# Shaping a nanobody against ribosomal protein eS27

The target is the archaeal small ribosomal subunit protein eS27.

Target sequence: MPQIKQLILTPRSAFLKIKCPKCGMERIVFSHSTHKVYCEGCGELLVIPTGGKAIINSKEIKRVDL

Starting nanobody: QVQLQESGGGLVQAGGSLRLSCAASGSTFSNFAVGWYRQAPGKQRELVAVIVRTSTDYADSVKGRFTISRDNAKNTVYLQMDSLRPEDTAVYYCNAQDKDDNSAAYWGQGTQVTVSS

Here is the predicted structure of the unmutated complex.
């Protein structure tokens, strides 16, 4: 099962730097993504949309739009 | 439907500088998170720098040497690469992520940077 970490405790959206739990590739995703996002390196499902805050499959999450 | 075109790559000696450009067509960059990634042969693609509006972040390996910037009038993002090292040799890719579009991220074709010792 993917590890799901909810880093954002507020209603505001953000761009997030995340790290693929399988291969370690970093990428930028949107906290309220409307699309599934897959790792460009290995194909692991990283982001699952929910209509609000997306479920993010990463152990390391950092906001990059502060 | 945004198209990204990278430019500015080339061969440079260690200690030298290059400036990469990522020009967008089809839409403006103002709402996008724009990043530079790099991939050396046989290596995994890695995030190098990102800019969101005026906020920036960098990989530890390039902090103090690389600077990402944006020119909204030219719809272009730049990566100024100073104090280049042979380990910076890679294909550099521009990526744009839109919060307001149903599409996923957009990628350019890449530009080769080769740093000789």

All structures and binding effects here are predicted by computation, not measured. Residues are numbered sequentially along each chain, without an antibody numbering scheme.

The nanobody's framework lies against the target's strands, with its Tyr37 on target Met25 and Arg27 and its Leu47 on target Lys17, Glu26 and Ile28. In CDR2, Val50, Val52 and Ser55 meet target Ile28 and the Val64–Leu66 tail, while Asp57 forms salt bridges with target Lys17 and Lys62. Binder Ala33, Gln97 and Lys99 gather around target Phe15.

This design is the first lead. Each candidate modifies the current lead and is compared with it.

## Ser103Ala

Problem: What does Ser103Ala do in CDR3?

Solution: Predicted binding is about the same, so the lead stays. Serine grazes target His35, whereas alanine packs against His35 and Ser33. The hydroxyl appears dispensable.

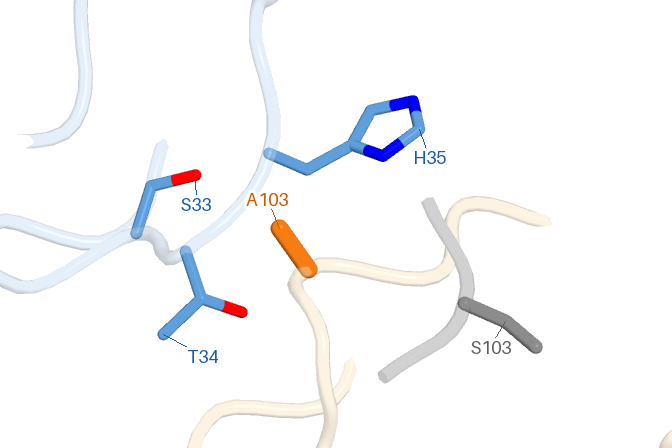
Ser103Ala near target Ser33, Thr34 and His35, with the old side chain gray, the new one orange and target residues blue. Here and below, any dashes link polar atoms that lie close in one sampled model; the discussion ignores those that don't recur across predictions.

## Asp57Tyr

Problem: How does Asp57Tyr fare in CDR2?

Solution: It ranks worse and is dropped. No reliable pose emerges, plausibly because neutral tyrosine cannot replace aspartate's salt bridges to target Lys17 and Lys62.

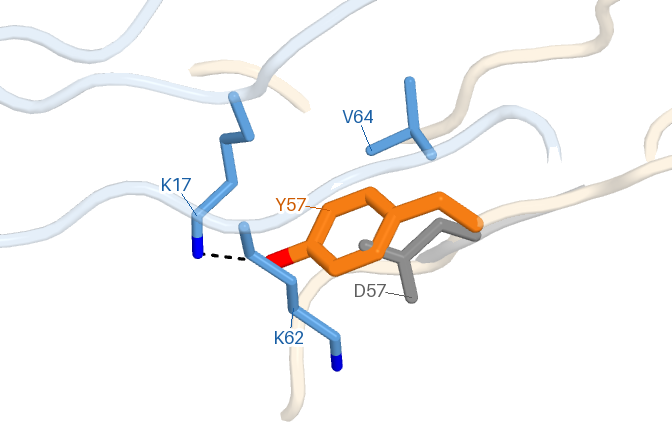
Asp57Tyr with target Lys17, Lys62 and Val64.

## Val50Ser + Ser103Gln

Problem: What follows from Val50Ser + Ser103Gln, in CDR2 and CDR3?

Solution: The candidate ranks better and becomes the current lead. Ser50 only brushes target Ile28 and Val64, where valine packs, and Gln103 stays marginal at target His35. Binder Tyr37 also loses target Met25. These contacts do not explain the gain, and neither substitution can be credited alone.

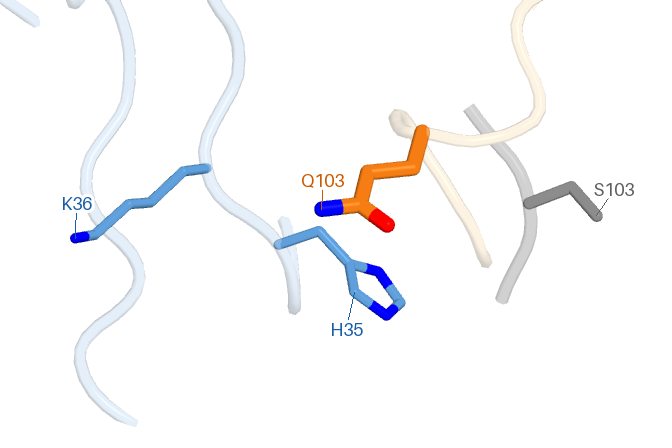
Ser103Gln with target His35 and Lys36.

## Asn31Asp

Problem: Does Asn31Asp in CDR1 matter?

Solution: The ranking is essentially unchanged, and Asn31 stays. Either side chain only skims target Phe15, so the added charge has no evident partner.

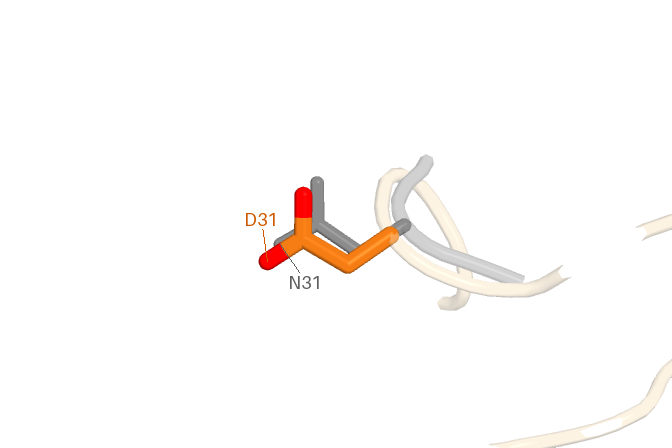
Asn31Asp, with no target residue near enough to draw.

## Asn31Leu + Ser55His + Asn102Tyr

Problem: What does Asn31Leu + Ser55His + Asn102Tyr do across the three CDRs?

Solution: This candidate is expected to be a weaker binder and is discarded. Its pose is uncertain. In the lead, Asn31 and Asn102 contribute little contact, while Ser55 packs on target Asp65 and hydrogen-bonds to the target's Leu66 backbone. Histidine may crowd that tail, but the cause is not isolated.

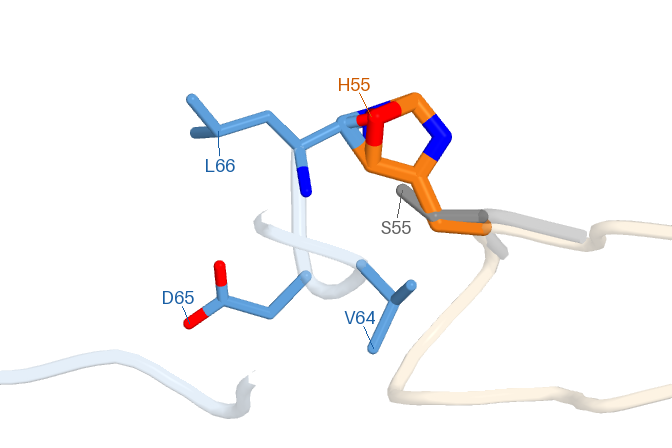
Ser55His with target Val64, Asp65 and Leu66.

## Ala33Glu + Asp57Leu

Problem: How does Ala33Glu + Asp57Leu, in CDR1 and CDR2, compare?

Solution: It ranks far lower and is set aside, with no dependable pose. Glutamate brings charge where alanine rests on target Phe15, and leucine removes the charge that pairs with target Lys17 and Lys62. Either could hurt.

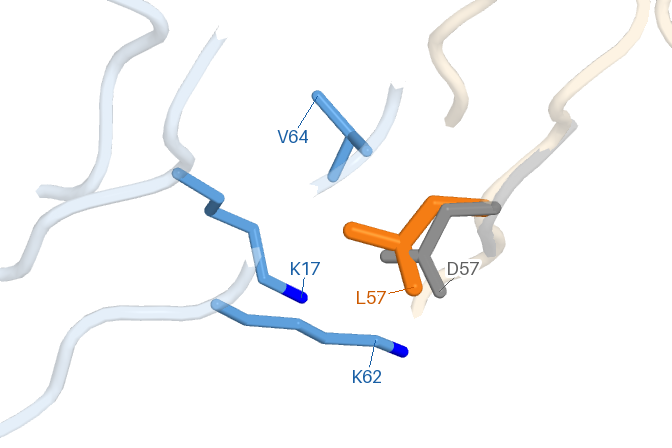
Asp57Leu with target Lys17, Lys62 and Val64.

## Ala33Val + Gln103Tyr

Problem: What comes of Ala33Val + Gln103Tyr, in CDR1 and CDR3?

Solution: Predicted binding is weaker, and the lead stands. The candidate cannot be placed confidently. Added bulk might fit poorly where Ala33 meets target Phe15 or where Gln103 grazes target His35.

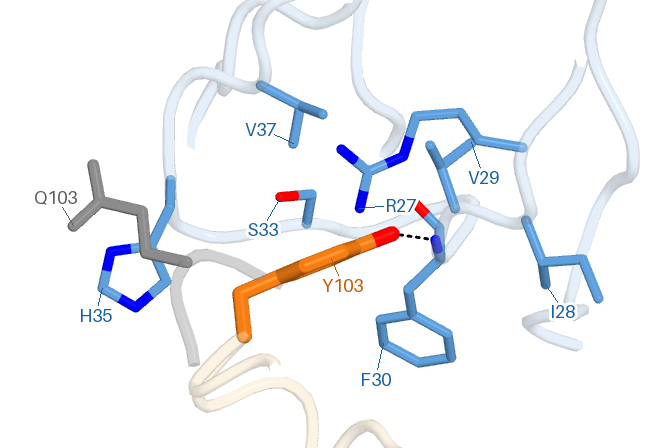
Gln103Tyr with target residues including Phe30, Ser33 and His35.

## Ala105Arg

Problem: What is the effect of Ala105Arg in CDR3?

Solution: The modelled interface improves, making this the current lead. Alanine scarcely reaches target Arg27, whereas arginine packs along it and forms a salt bridge with target Glu40. That pairing probably outweighs the repulsion between the arginines and the lost packing of binder Tyr37, Lys99 and Trp107 on target Arg27, Phe30 and Glu40, respectively.

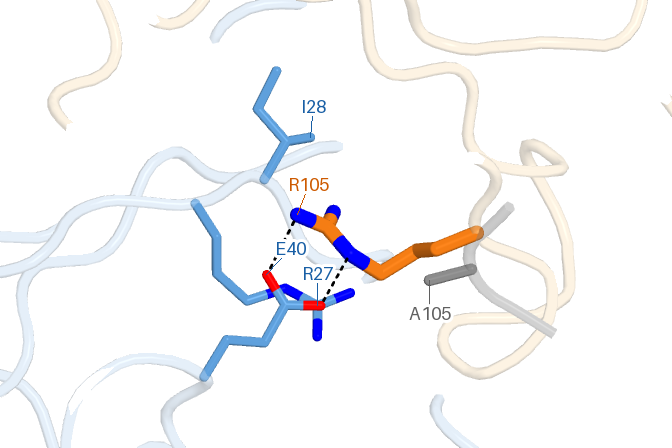
Ala105Arg with target Arg27, Ile28 and Glu40.

## Ser55Gly

Problem: How does CDR2 respond to Ser55Gly?

Solution: The candidate ranks higher and takes the lead. Serine's packing and hydrogen bonds to the backbone of target Asp65 and Leu66 give way to glancing contact, but binder Ser50 now packs on target Ile28. Glycine's flexibility may let the loop settle better, even though binder Arg53 nears the like-charged target Arg63.

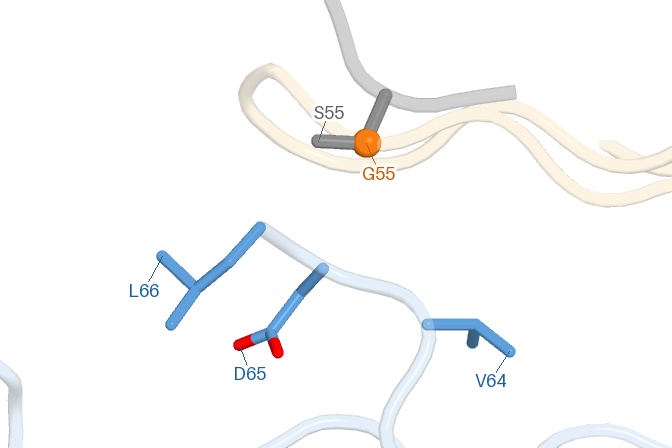
Ser55Gly with target Val64, Asp65 and Leu66.

## Thr54Arg + Asp100Phe + Gln103Thr

Problem: What does Thr54Arg + Asp100Phe + Gln103Thr do in CDR2 and CDR3?

Solution: Predicted binding is stronger, and all three are carried forward. Phe100 packs on target Phe30, which aspartate hardly reaches. Position 54 remains peripheral to target Asp65 and Leu66, and position 103 keeps the packing it now has on target His35. Binder Asp101 gains a hydrogen bond to His35, while binder Ala33 leaves target Phe15. The aromatic pairing is a plausible contributor, but is not tested alone.

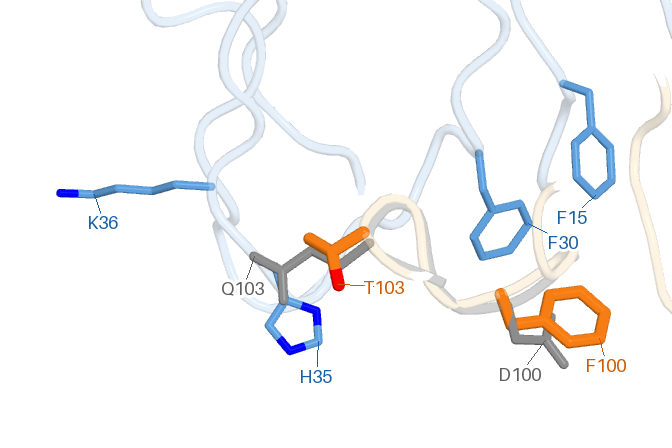
Gln103Thr and Asp100Phe with target Phe15, Phe30, His35 and Lys36.

## Gly55Tyr

Problem: How does Gly55Tyr fare in CDR2?

Solution: The modelled interface deteriorates sharply, so glycine stays. Tyrosine packs on target Asp65 and Leu66, which glycine only grazes, but binder Leu47 and Ser50 lose target Ile28, and binder Val52 loses target Val64. The ring seems to gain edge contact at the expense of central hydrophobic packing.

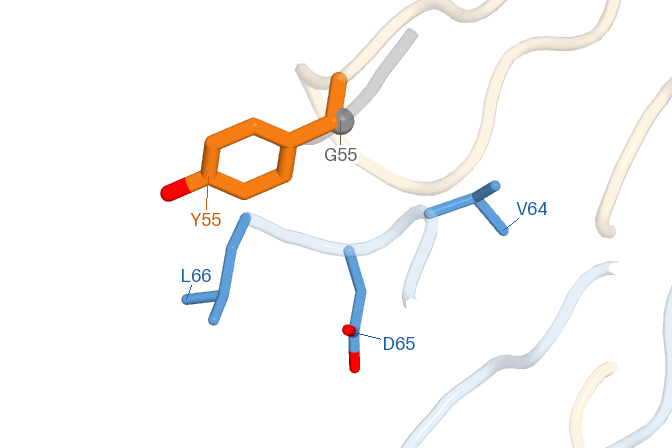
Gly55Tyr with target Val64, Asp65 and Leu66.

## Arg53Met

Problem: What does Arg53Met change in CDR2?

Solution: It ranks about level and is not adopted. Methionine preserves packing on target Phe15 and Asp65. It gives up the salt bridge to Asp65 but also the repulsion from target Arg63, effects that may cancel.

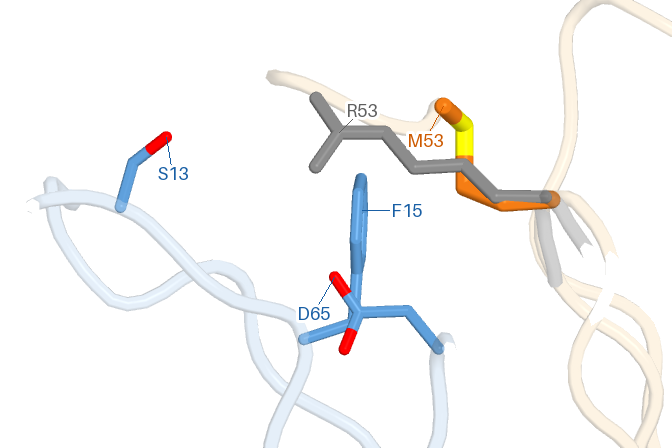
Arg53Met with target Ser13, Phe15 and Asp65.

## Gly55Trp

Problem: What happens with Gly55Trp in CDR2?

Solution: The candidate ranks lower and is dropped. Unlike glycine, tryptophan packs along target Val64 to Leu66, but binder Val52 loses target Val64 and Asp65, and binder Arg53 loses target Phe15. Again a ring appears to displace its neighbours, though size alone cannot explain why tyrosine costs more.

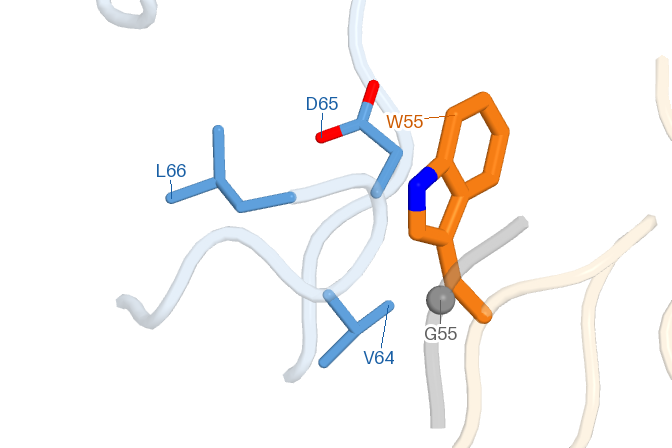
Gly55Trp with target Val64, Asp65 and Leu66.

## Asp57Pro

Problem: How does Asp57Pro compare in CDR2?

Solution: It is expected to be a much weaker binder, and Asp57 is retained. The salt bridges to target Lys17 and Lys62 vanish, and proline makes no lasting contact. The pose shifts, with binder Leu47, Ser50 and Val52 losing target Glu26, Ile28 and Val64, respectively. Backbone strain may compound the missing charge.

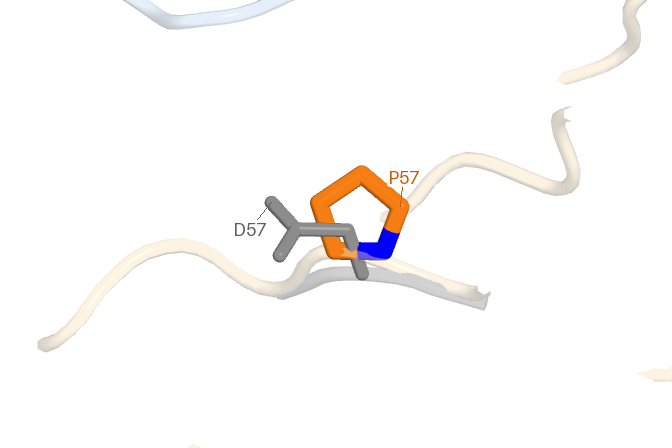
Asp57Pro, with no target residue near enough to draw.

## Phe100Tyr

Problem: What does Phe100Tyr do in CDR3?

Solution: Predicted binding hardly changes, so Phe100 stays. Tyrosine keeps the packing on target Phe30 and also reaches target Phe15. Either ring seems to suit this aromatic patch.

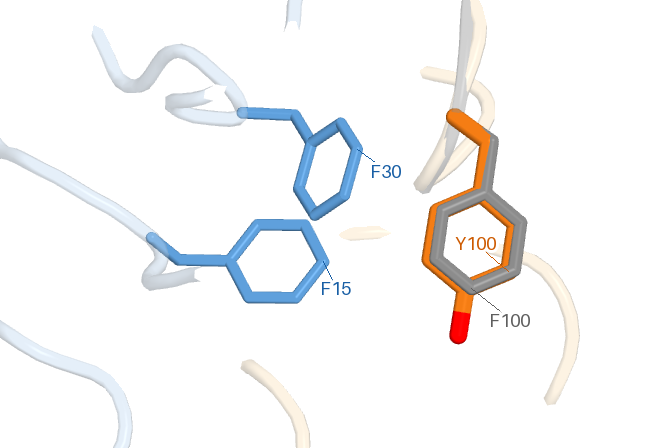
Phe100Tyr with target Phe15 and Phe30.

## Ser50Pro

Problem: What follows from Ser50Pro in CDR2?

Solution: It ranks far worse and is discarded. Proline, like serine, packs on target Ile28, but binder Leu47, Val52 and Asp57 lose target Ile28, Asp65 and Val64, respectively. Lacking a backbone NH, proline may distort the strand supporting these residues.

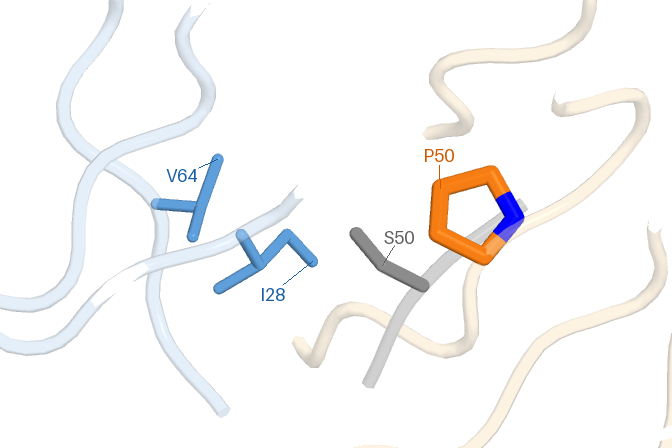
Ser50Pro with target Ile28 and Val64.

## Ser50Glu + Gly55Tyr + Asp57Thr

Problem: How does Ser50Glu + Gly55Tyr + Asp57Thr fare in CDR2?

Solution: Predicted binding is much weaker, and the lead is unchanged. No trustworthy pose emerges. Tyr55 is already costly alone, Glu50 introduces charge where serine meets hydrophobic target Ile28, and Thr57 cannot form salt bridges with target Lys17 and Lys62. Their shares cannot be separated.

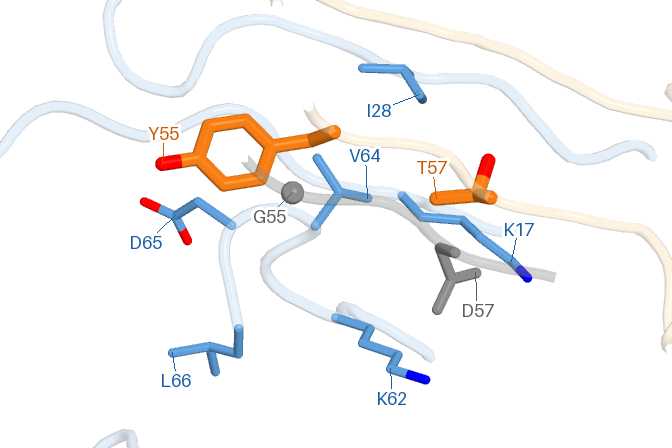
Asp57Thr and Gly55Tyr with target Lys17, Ile28, Lys62 and Val64 to Leu66.

## The final design

The best design carries Val50Ser + Thr54Arg + Ser55Gly + Asp100Phe + Ser103Thr + Ala105Arg. It ranks far better than the start, with a confidently predicted interface.

Final nanobody: QVQLQESGGGLVQAGGSLRLSCAASGSTFSNFAVGWYRQAPGKQRELVASIVRRGTDYADSVKGRFTISRDNAKNTVYLQMDSLRPEDTAVYYCNAQDKFDNTARYWGQGTQVTVSS

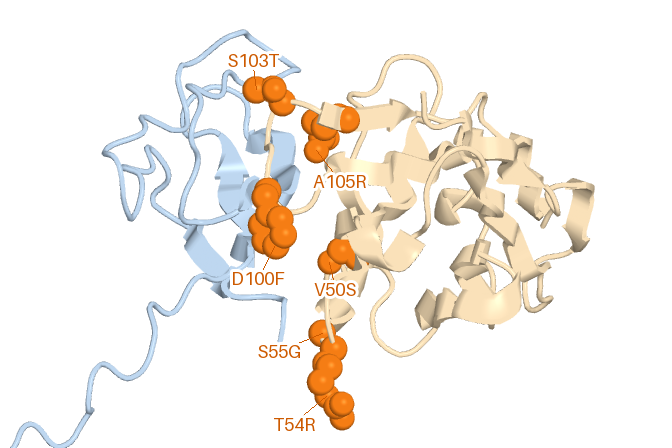
The final complex, with the target pale blue, the binder pale orange and side chains that differ from the start as orange spheres.

## What this target wants

The predictions favor complementary charges: binder Asp57 against target Lys17 and Lys62, and binder Arg105 against target Glu40. Every candidate replacing Asp57 ranks lower.

They also favor hydrophobic packing by binder Leu47 on target Ile28 and binder Val52 on target Phe15 and Val64, supported by a small Ser50 and a flexible Gly55. Arginine and methionine serve about equally at binder position 53.

In CDR3, phenylalanine or tyrosine at position 100 suits target Phe30. Polar residues complete the modelled interface: binder Gln97 and Asn102 hydrogen-bond to target Arg27 and the nearby strand backbone, while binder Asp101 and Thr103 engage target His35.

The predictions disfavor proline at binder positions 50 and 57 and bulky rings at 55. Enlarging binder Ala33 is suspect, though tested only in combinations. Extra contact at one position is a poor trade when it loosens the packing around it.